Mutating a helical minibinder against a bacterial TfoX domain protein

The starting design is a helical minibinder of 69 residues, and its target is a bacterial TfoX N-terminal domain-containing protein.

Target sequence: MGYDPRLFERIKDALMRKTGWSEHDALGGRTCVVNGRDFVGAVEDGLIALCEKEALQKHLALKHCSQFAHKNKIVEGWVKVSMDALKTAKQLSRWVEASFNYAMTMPPPAAKPAKKSAPKKSAKKPVKAASKKPAKKK

Starting design: SLERFYRLMQEFVREGYDEGWLHRISARSFERAAYRFARRRGFSRRFAREFAREAREMYPVLREFQPDD

Predicted starting complex, target first:
Amino acid sequence: MGYDPRLFERIKDALMRKTGWSEHDALGGRTCVVNGRDFVGAVEDGLIALCEKEALQKHLALKHCSQFAHKNKIVEGWVKVSMDALKTAKQLSRWVEASFNYAMTMPPPAAKPAKKSAPKKSAKKPVKAASKKPAKKK
Amino acid sequence: SLERFYRLMQEFVREGYDEGWLHRISARSFERAAYRFARRRGFSRRFAREFAREAREMYPVLREFQPDD
């Protein structure tokens, strides 16, 4: 039962220029994952999207939007958008990009740089040049 | 809280969608329409002002996510 494959292909098309995401079956349909989190997907008759709590309440007031439930339980943080609101690529991409952007602002469950401060994060972006760290020292 | 406004907001947004004005309305007119909508349903002036303020916060979301038809 699961999901509409045409809708899921449209979701992937909206993510075509984004990187770092993958897909799998979840939430009773098929979803995309980024930063270790499902964030958008297709179910049998609509799109589901992860939303920030304040935004979710506003979305739930829109026509064609409802709370998402799976296995008879509300899935907190998710909105379901009916196909009537997804007729054009632009309409669909607004939902997909909003949820991707939200998920990208969340800290990844495992990739959080050691805030023991020292980040090691890429932030180091090698760029500082010349007389510094790049000096291979090591 | 937004929960008690939720059902009324859905009815208001649906009216604007069904009557065809939702996509053309300015933020100011949307807020005023929300006030009048609540008053027509018998809510107090205080409630209607609060509802209109929530509609003002709703307007950017509406402009971005509500379908054109």

The binder lays its first and third helices against a target helix and the loop that follows it. From helix 1, Met9 and Gln10 touch target Ala61, and Gln10 hydrogen bonds to the backbone of target Leu60. Binder Arg14, Tyr17 and Asp18 gather around target Lys63, offering a like charge, a packing surface and a salt bridge, respectively.

From helix 3, Met58 covers target Lys58, Ala61 and Leu62, while Val61 meets target Lys58 and Glu64 meets target Arg94. Binder Phe65 sits against target His59, Arg94 and Trp95, and in the tail Pro67 rests on target His64 and Ala85.

All structures and binding effects here are model predictions, and experiments might show something different. Each design is made from the best one so far, the incumbent, and compared with it.

1. M9Y and Q10H together come out behind the starting design in the prediction. Both original helix 1 residues lie against target Ala61, and Gln10 also bonds to the backbone of target Leu60. The variant cannot be placed reliably, so its contacts are unknown. Aromatic rings may fit this close approach less well than flexible chains, but either mutation could be responsible.

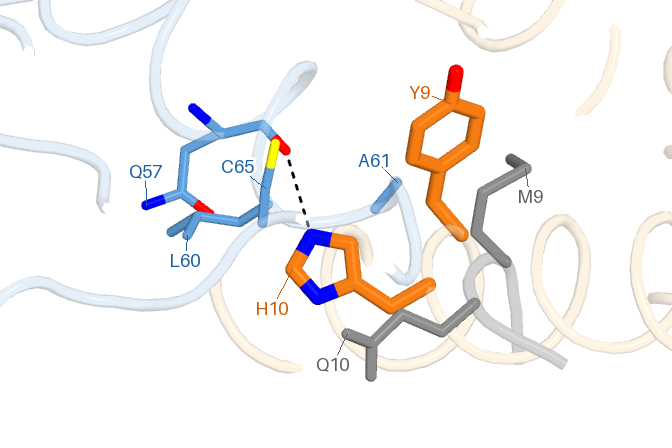
Binder mutations M9Y and Q10H, with old side chains in gray, new ones in orange, and target Gln57, Leu60, Ala61 and Cys65 in blue. Dashes in these pictures mark polar contacts in a single prediction; only those that persist from model to model count as bonds in the text.

2. E3H ranks better than the starting design. Near the beginning of helix 1, glutamate and histidine alike only graze target Gln57, while farther along binder Arg14 gains packing against target Lys63. The mutation removes a negative charge from the edge of the interface, but the local contacts do not explain the gain. E3H is carried forward.

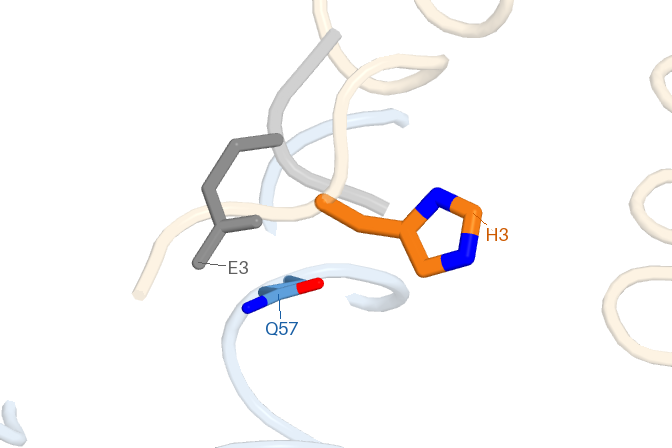
E3H beside target Gln57, with the old binder laid onto the new pose.

3. With F12L, the design falls far behind in the prediction. Phe12, in helix 1, has no steady contact with the target, and the leucine variant finds no dependable binding position. A residue can matter by supporting the binder's own fold, so the smaller side chain may alter helix packing in this particular sequence. The interface itself offers no explanation.

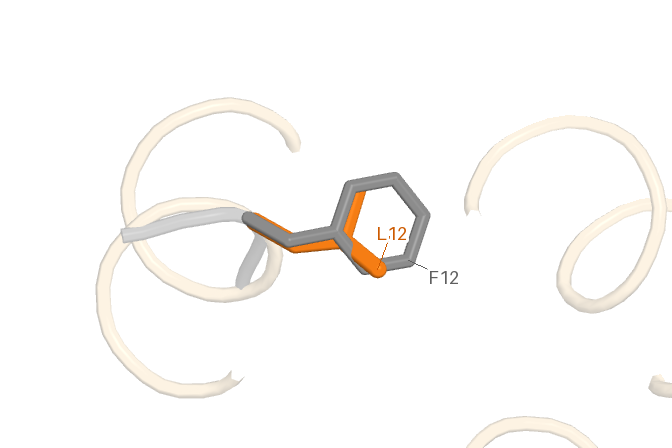
F12L, with the variant laid onto the earlier design's pose and no target residue near enough to draw.

4. Combining R14K with Q66W makes the modelled interaction much weaker. In the incumbent, both positions engage target Lys63: Arg14 leans on it from helix 1, and Gln66 hydrogen bonds to its backbone from the tail. Lysine keeps the charge of arginine, whereas tryptophan replaces a slim amide with a bulky ring system. The resulting pose is uncertain, and this design alone cannot separate the two effects.

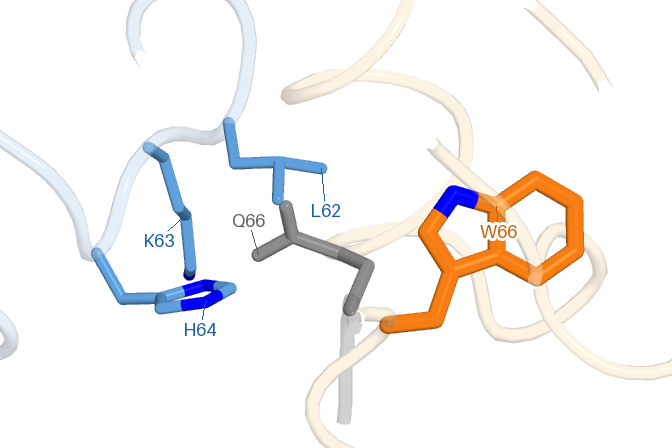
Q66W with target Leu62, Lys63 and His64.

5. Q66F on its own ranks far worse. Phenylalanine has no side-chain donor or acceptor with which to replace the bond from Gln66 to the backbone of target Lys63, and no trustworthy pose emerges. A reasonable inference is that this stretch of target backbone is better served by a polar partner than by extra hydrophobic surface.

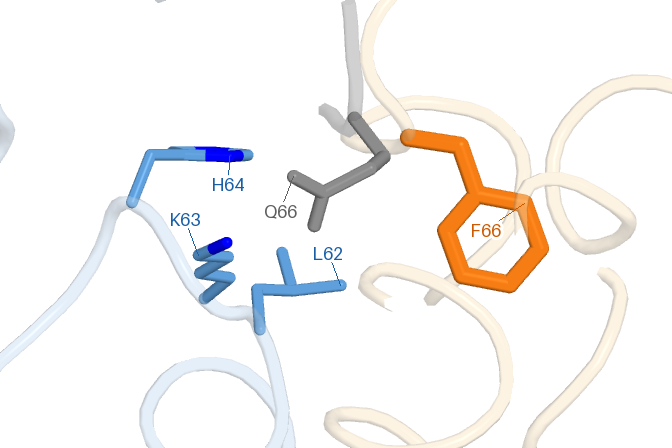
Q66F with target Leu62, Lys63 and His64.

6. R14K, now alone, comes out behind in the prediction. Binder Arg14 lies against target Lys63, but the lysine keeps no consistent target contact. Since both are positive, the difference probably lies in the reach and flat guanidinium group of arginine. The loss is smaller than in design 4, which suggests that Q66W adds a cost of its own there.

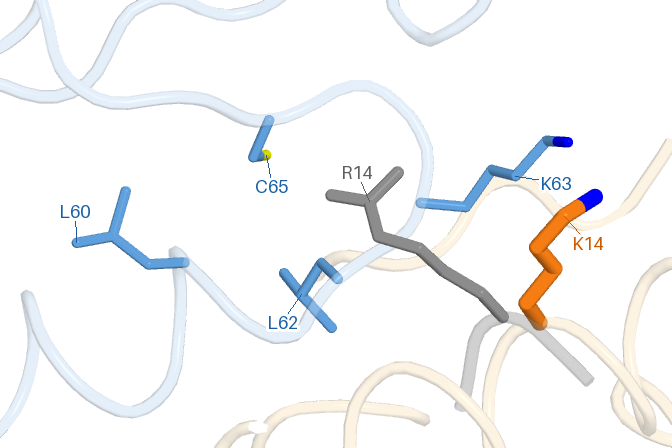
R14K with target Leu60, Leu62, Lys63 and Cys65.

7. The pair Y6L and H23F ranks far worse than the incumbent. Tyr6, in helix 1, rests against target Leu60, while His23 lies in a binder loop without a lasting target contact. One mutation removes an aromatic ring from the interface, and the other makes a loop more hydrophobic. With the variant's placement unresolved, the loss cannot be assigned to either.

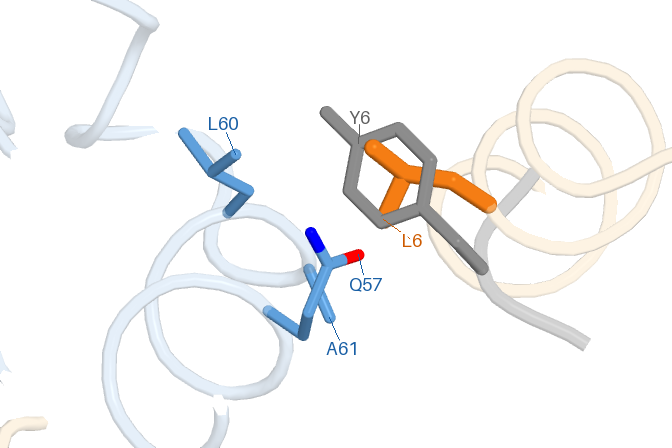
Y6L with target Gln57, Leu60 and Ala61.

8. The modelled interaction gets stronger with L62I. This binder residue in helix 3 only brushes the target's own Leu62, both before and after the mutation. The changes appear elsewhere: binder Arg14 gains hydrogen bonds to the backbone of target Leu60 and Leu62, and binder Tyr6 shifts from target Leu60 to Gln57. Binder Leu2 and Pro67 lose their packing against target Gln57 and His64, respectively. Isoleucine branches closer to the backbone than leucine and may subtly change how the helices settle. L62I joins E3H in the incumbent.

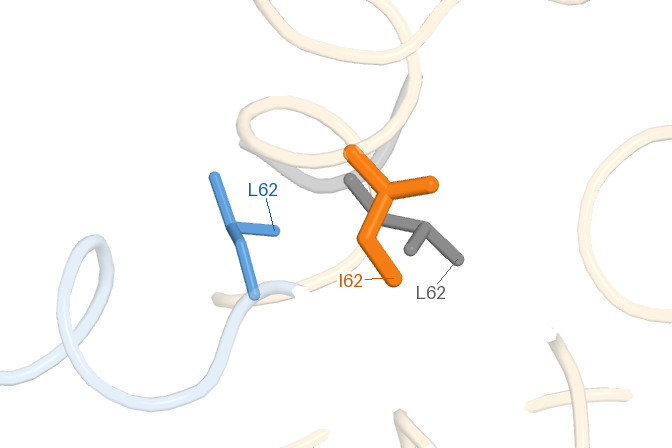
Binder mutation L62I beside the target's Leu62.

9. Q10K ranks worse. Like glutamine, the lysine touches target Ala61 and bonds to the backbone of target Leu60, and it adds bonds to the backbone of target Leu62 and Cys65. Binder Tyr6 returns from target Gln57 to Leu60, now with a backbone hydrogen bond, and binder Leu2 regains target Gln57. However, binder Arg14 loses its bonds to target Leu60 and Leu62. The two positive side chains may compete for the same carbonyls, so bonds gained at one position need not benefit the whole interface.

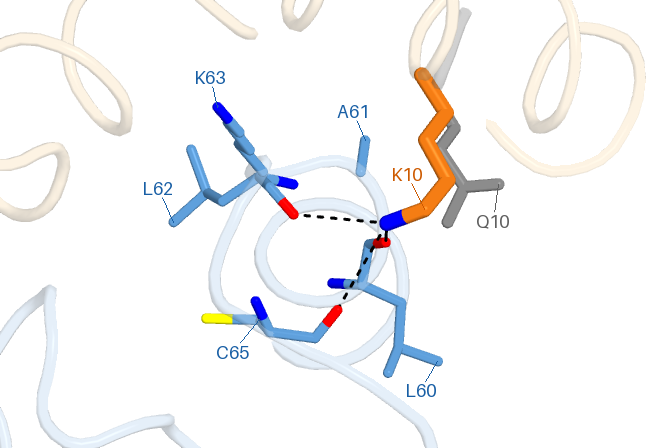
Q10K with target Leu60, Ala61, Leu62, Lys63 and Cys65.

10. L2D with R63L comes out far behind in the prediction. Leu2, at the binder's N-terminus, has only a glancing contact with target Gln57, and Arg63 in helix 3 has no stable partner on the target. Both mutations make the binder's net charge more negative, and the model no longer docks it with confidence. Such sparse original contacts do not account for the loss.

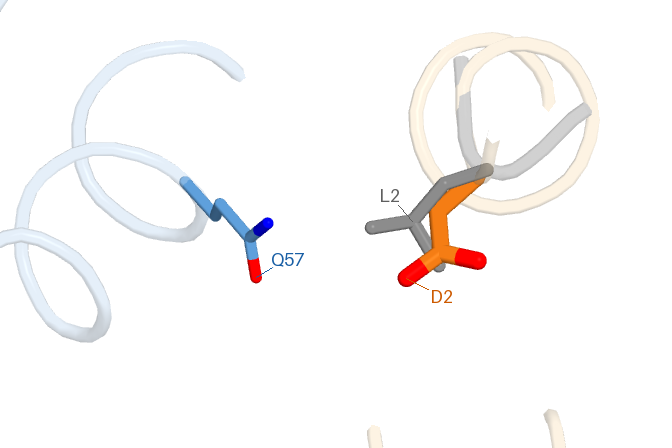
L2D beside target Gln57, with the variant laid onto the earlier design's pose.

11. Q66M leaves the modelled interaction much weaker. In the incumbent, Gln66 fits against target Leu62 and Lys63 and bonds to the backbone of the latter. Methionine is similarly long and flexible but lacks the amide, and the variant has no reliable pose. Read alongside design 5, this points to lost hydrogen bonding, more than bulk, as the likely problem.

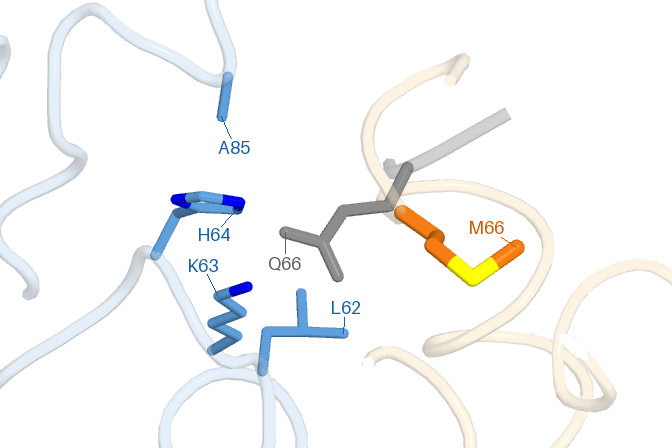
Q66M with target Leu62, Lys63, His64 and Ala85.

12. With Q10F, the design ranks far worse. Binder Gln10 combines contact with target Ala61 and a bond to the backbone of target Leu60. A phenyl ring cannot make that bond and needs more room, which may be why the model cannot settle on a complex. Since lysine also ranks worse despite bonding, the position seems to suit a slender, neutral amide.

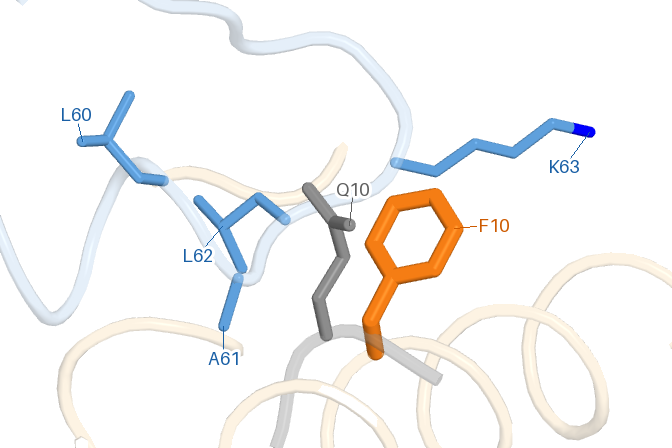
Q10F with target Leu60, Ala61, Leu62 and Lys63.

13. Y6L and F12L together come out ahead in the prediction. Where binder Tyr6 touches target Gln57, Leu6 lies against target Leu60 and Ala61, a natural match for an aliphatic side chain. Binder position 12 still has no steady target contact. Binder Pro67 gains packing against target Ala85, while binder Arg14 gives up its bonds to the backbone of target Leu60, Leu62 and Cys65, so those bonds appear dispensable. Recall that F12L alone and Y6L with H23F both rank far worse, in designs lacking L62I. The two leucines may accommodate each other or depend on binder Ile62, and neither can take sole credit. Both are carried forward.

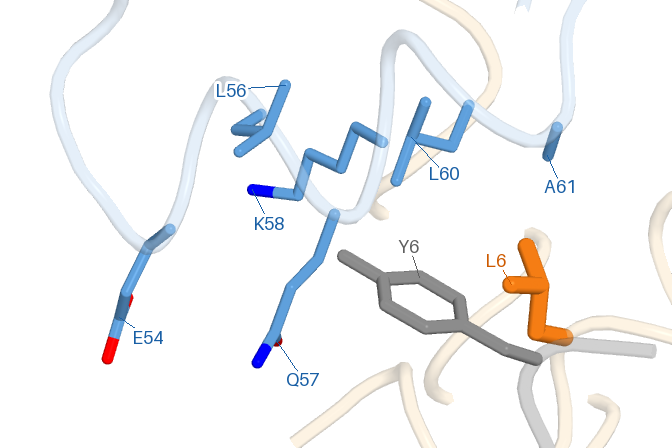
Y6L with nearby target residues, including Gln57, Lys58, Leu60 and Ala61.

14. Pairing L2Y with E64D greatly weakens the modelled interaction. In this incumbent, Leu2 lies along target Gln57 and Lys58, and Glu64 in helix 3 just reaches target Arg94. The variant's position on the target is uncertain. Tyrosine may be too large for the N-terminal contact, and aspartate is shorter and less favorable in a helix than glutamate, but neither mutation is tested alone.

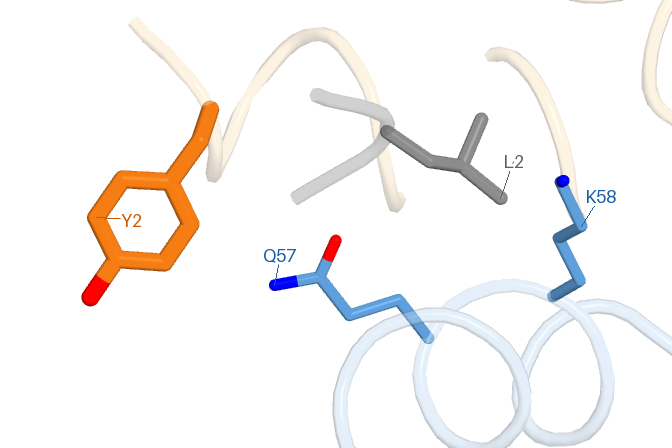
L2Y beside target Gln57 and Lys58, with the variant laid onto the earlier design's pose.

15. E64W ranks far worse. Although binder Glu64 makes only marginal contact with target Arg94, replacing it with a large neutral ring leaves no convincing pose. Glutamate may offer longer-range attraction to the arginine while also suiting the helix, though so light a contact does not establish the cause.

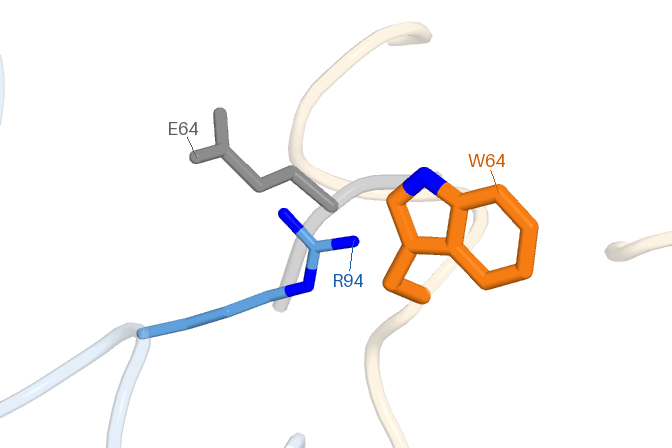
E64W beside target Arg94, with the variant laid onto the earlier design's pose.

16. H23R and Q66A put the design far behind in the prediction. Binder His23 has no regular target partner, but Arg23 brings a positive charge near target Arg94. Binder Ala66 loses the glutamine's packing and backbone bond at target Lys63 and merely skims target Leu62. Elsewhere, binder Met58 loses target Ala61 and Leu62, binder Pro67 trades target Gln91 for His64, and the charge of binder Arg14 comes close to target Lys63. Repulsion and a lost anchor may both contribute, the latter in keeping with the other mutations of Gln66. The incumbent stays.

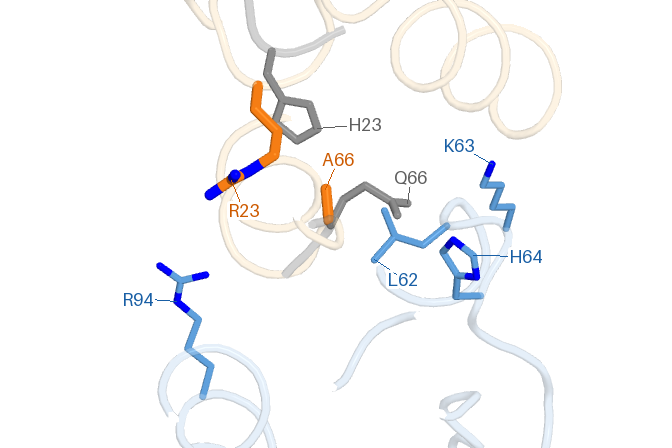
Q66A and H23R with target Leu62, Lys63, His64 and Arg94.

The best design overall is design 13, which carries E3H, Y6L, F12L and L62I. It ranks far better than the starting design, and its interface is predicted with confidence.

Final design: SLHRFLRLMQELVREGYDEGWLHRISARSFERAAYRFARRRGFSRRFAREFAREAREMYPVIREFQPDD

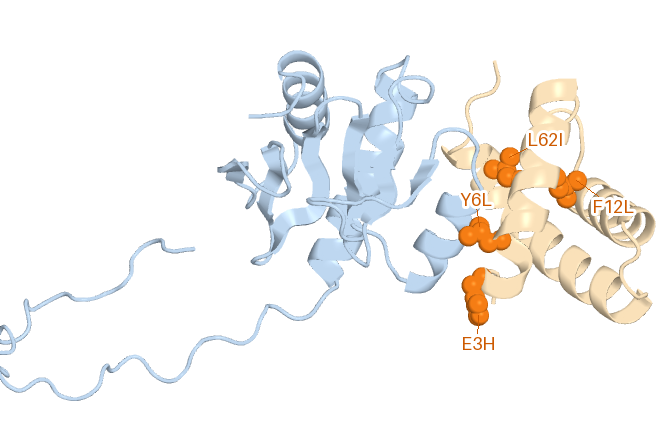
The whole final complex, with the target in pale blue, the binder in pale orange and side chains that differ from the start as orange spheres.

Against this target, the predictions favor a binder that covers the surface from target Gln57 to Leu62 with nonpolar side chains, here Leu2, Leu6, Met9, Met58 and Val61. The aromatic ring of binder Phe65 extends that cover to target His59, Arg94, Trp95 and Ala98. Binder Arg14 and Tyr17 flank target Lys63, with arginine preferred to lysine at position 14. In the tail, Pro67 meets target Ala85 and Gln91, and Asp69 forms a salt bridge with target Lys87. Several of these residues are never mutated, so their roles rest on the modelled structure alone.

The clearest predicted preference is for glutamine at binder positions 10 and 66, where neutral amides can bond to the backbone of target Leu60 and Lys63. The predictions also favor His3, Ile62 and Glu64 at the binder's margins, and Leu6 and Leu12 as a pair in the presence of Ile62. They argue against nonpolar or aromatic replacements for either glutamine, lysine at position 10, tryptophan at position 64 and, less certainly, added positive charge near target Arg94.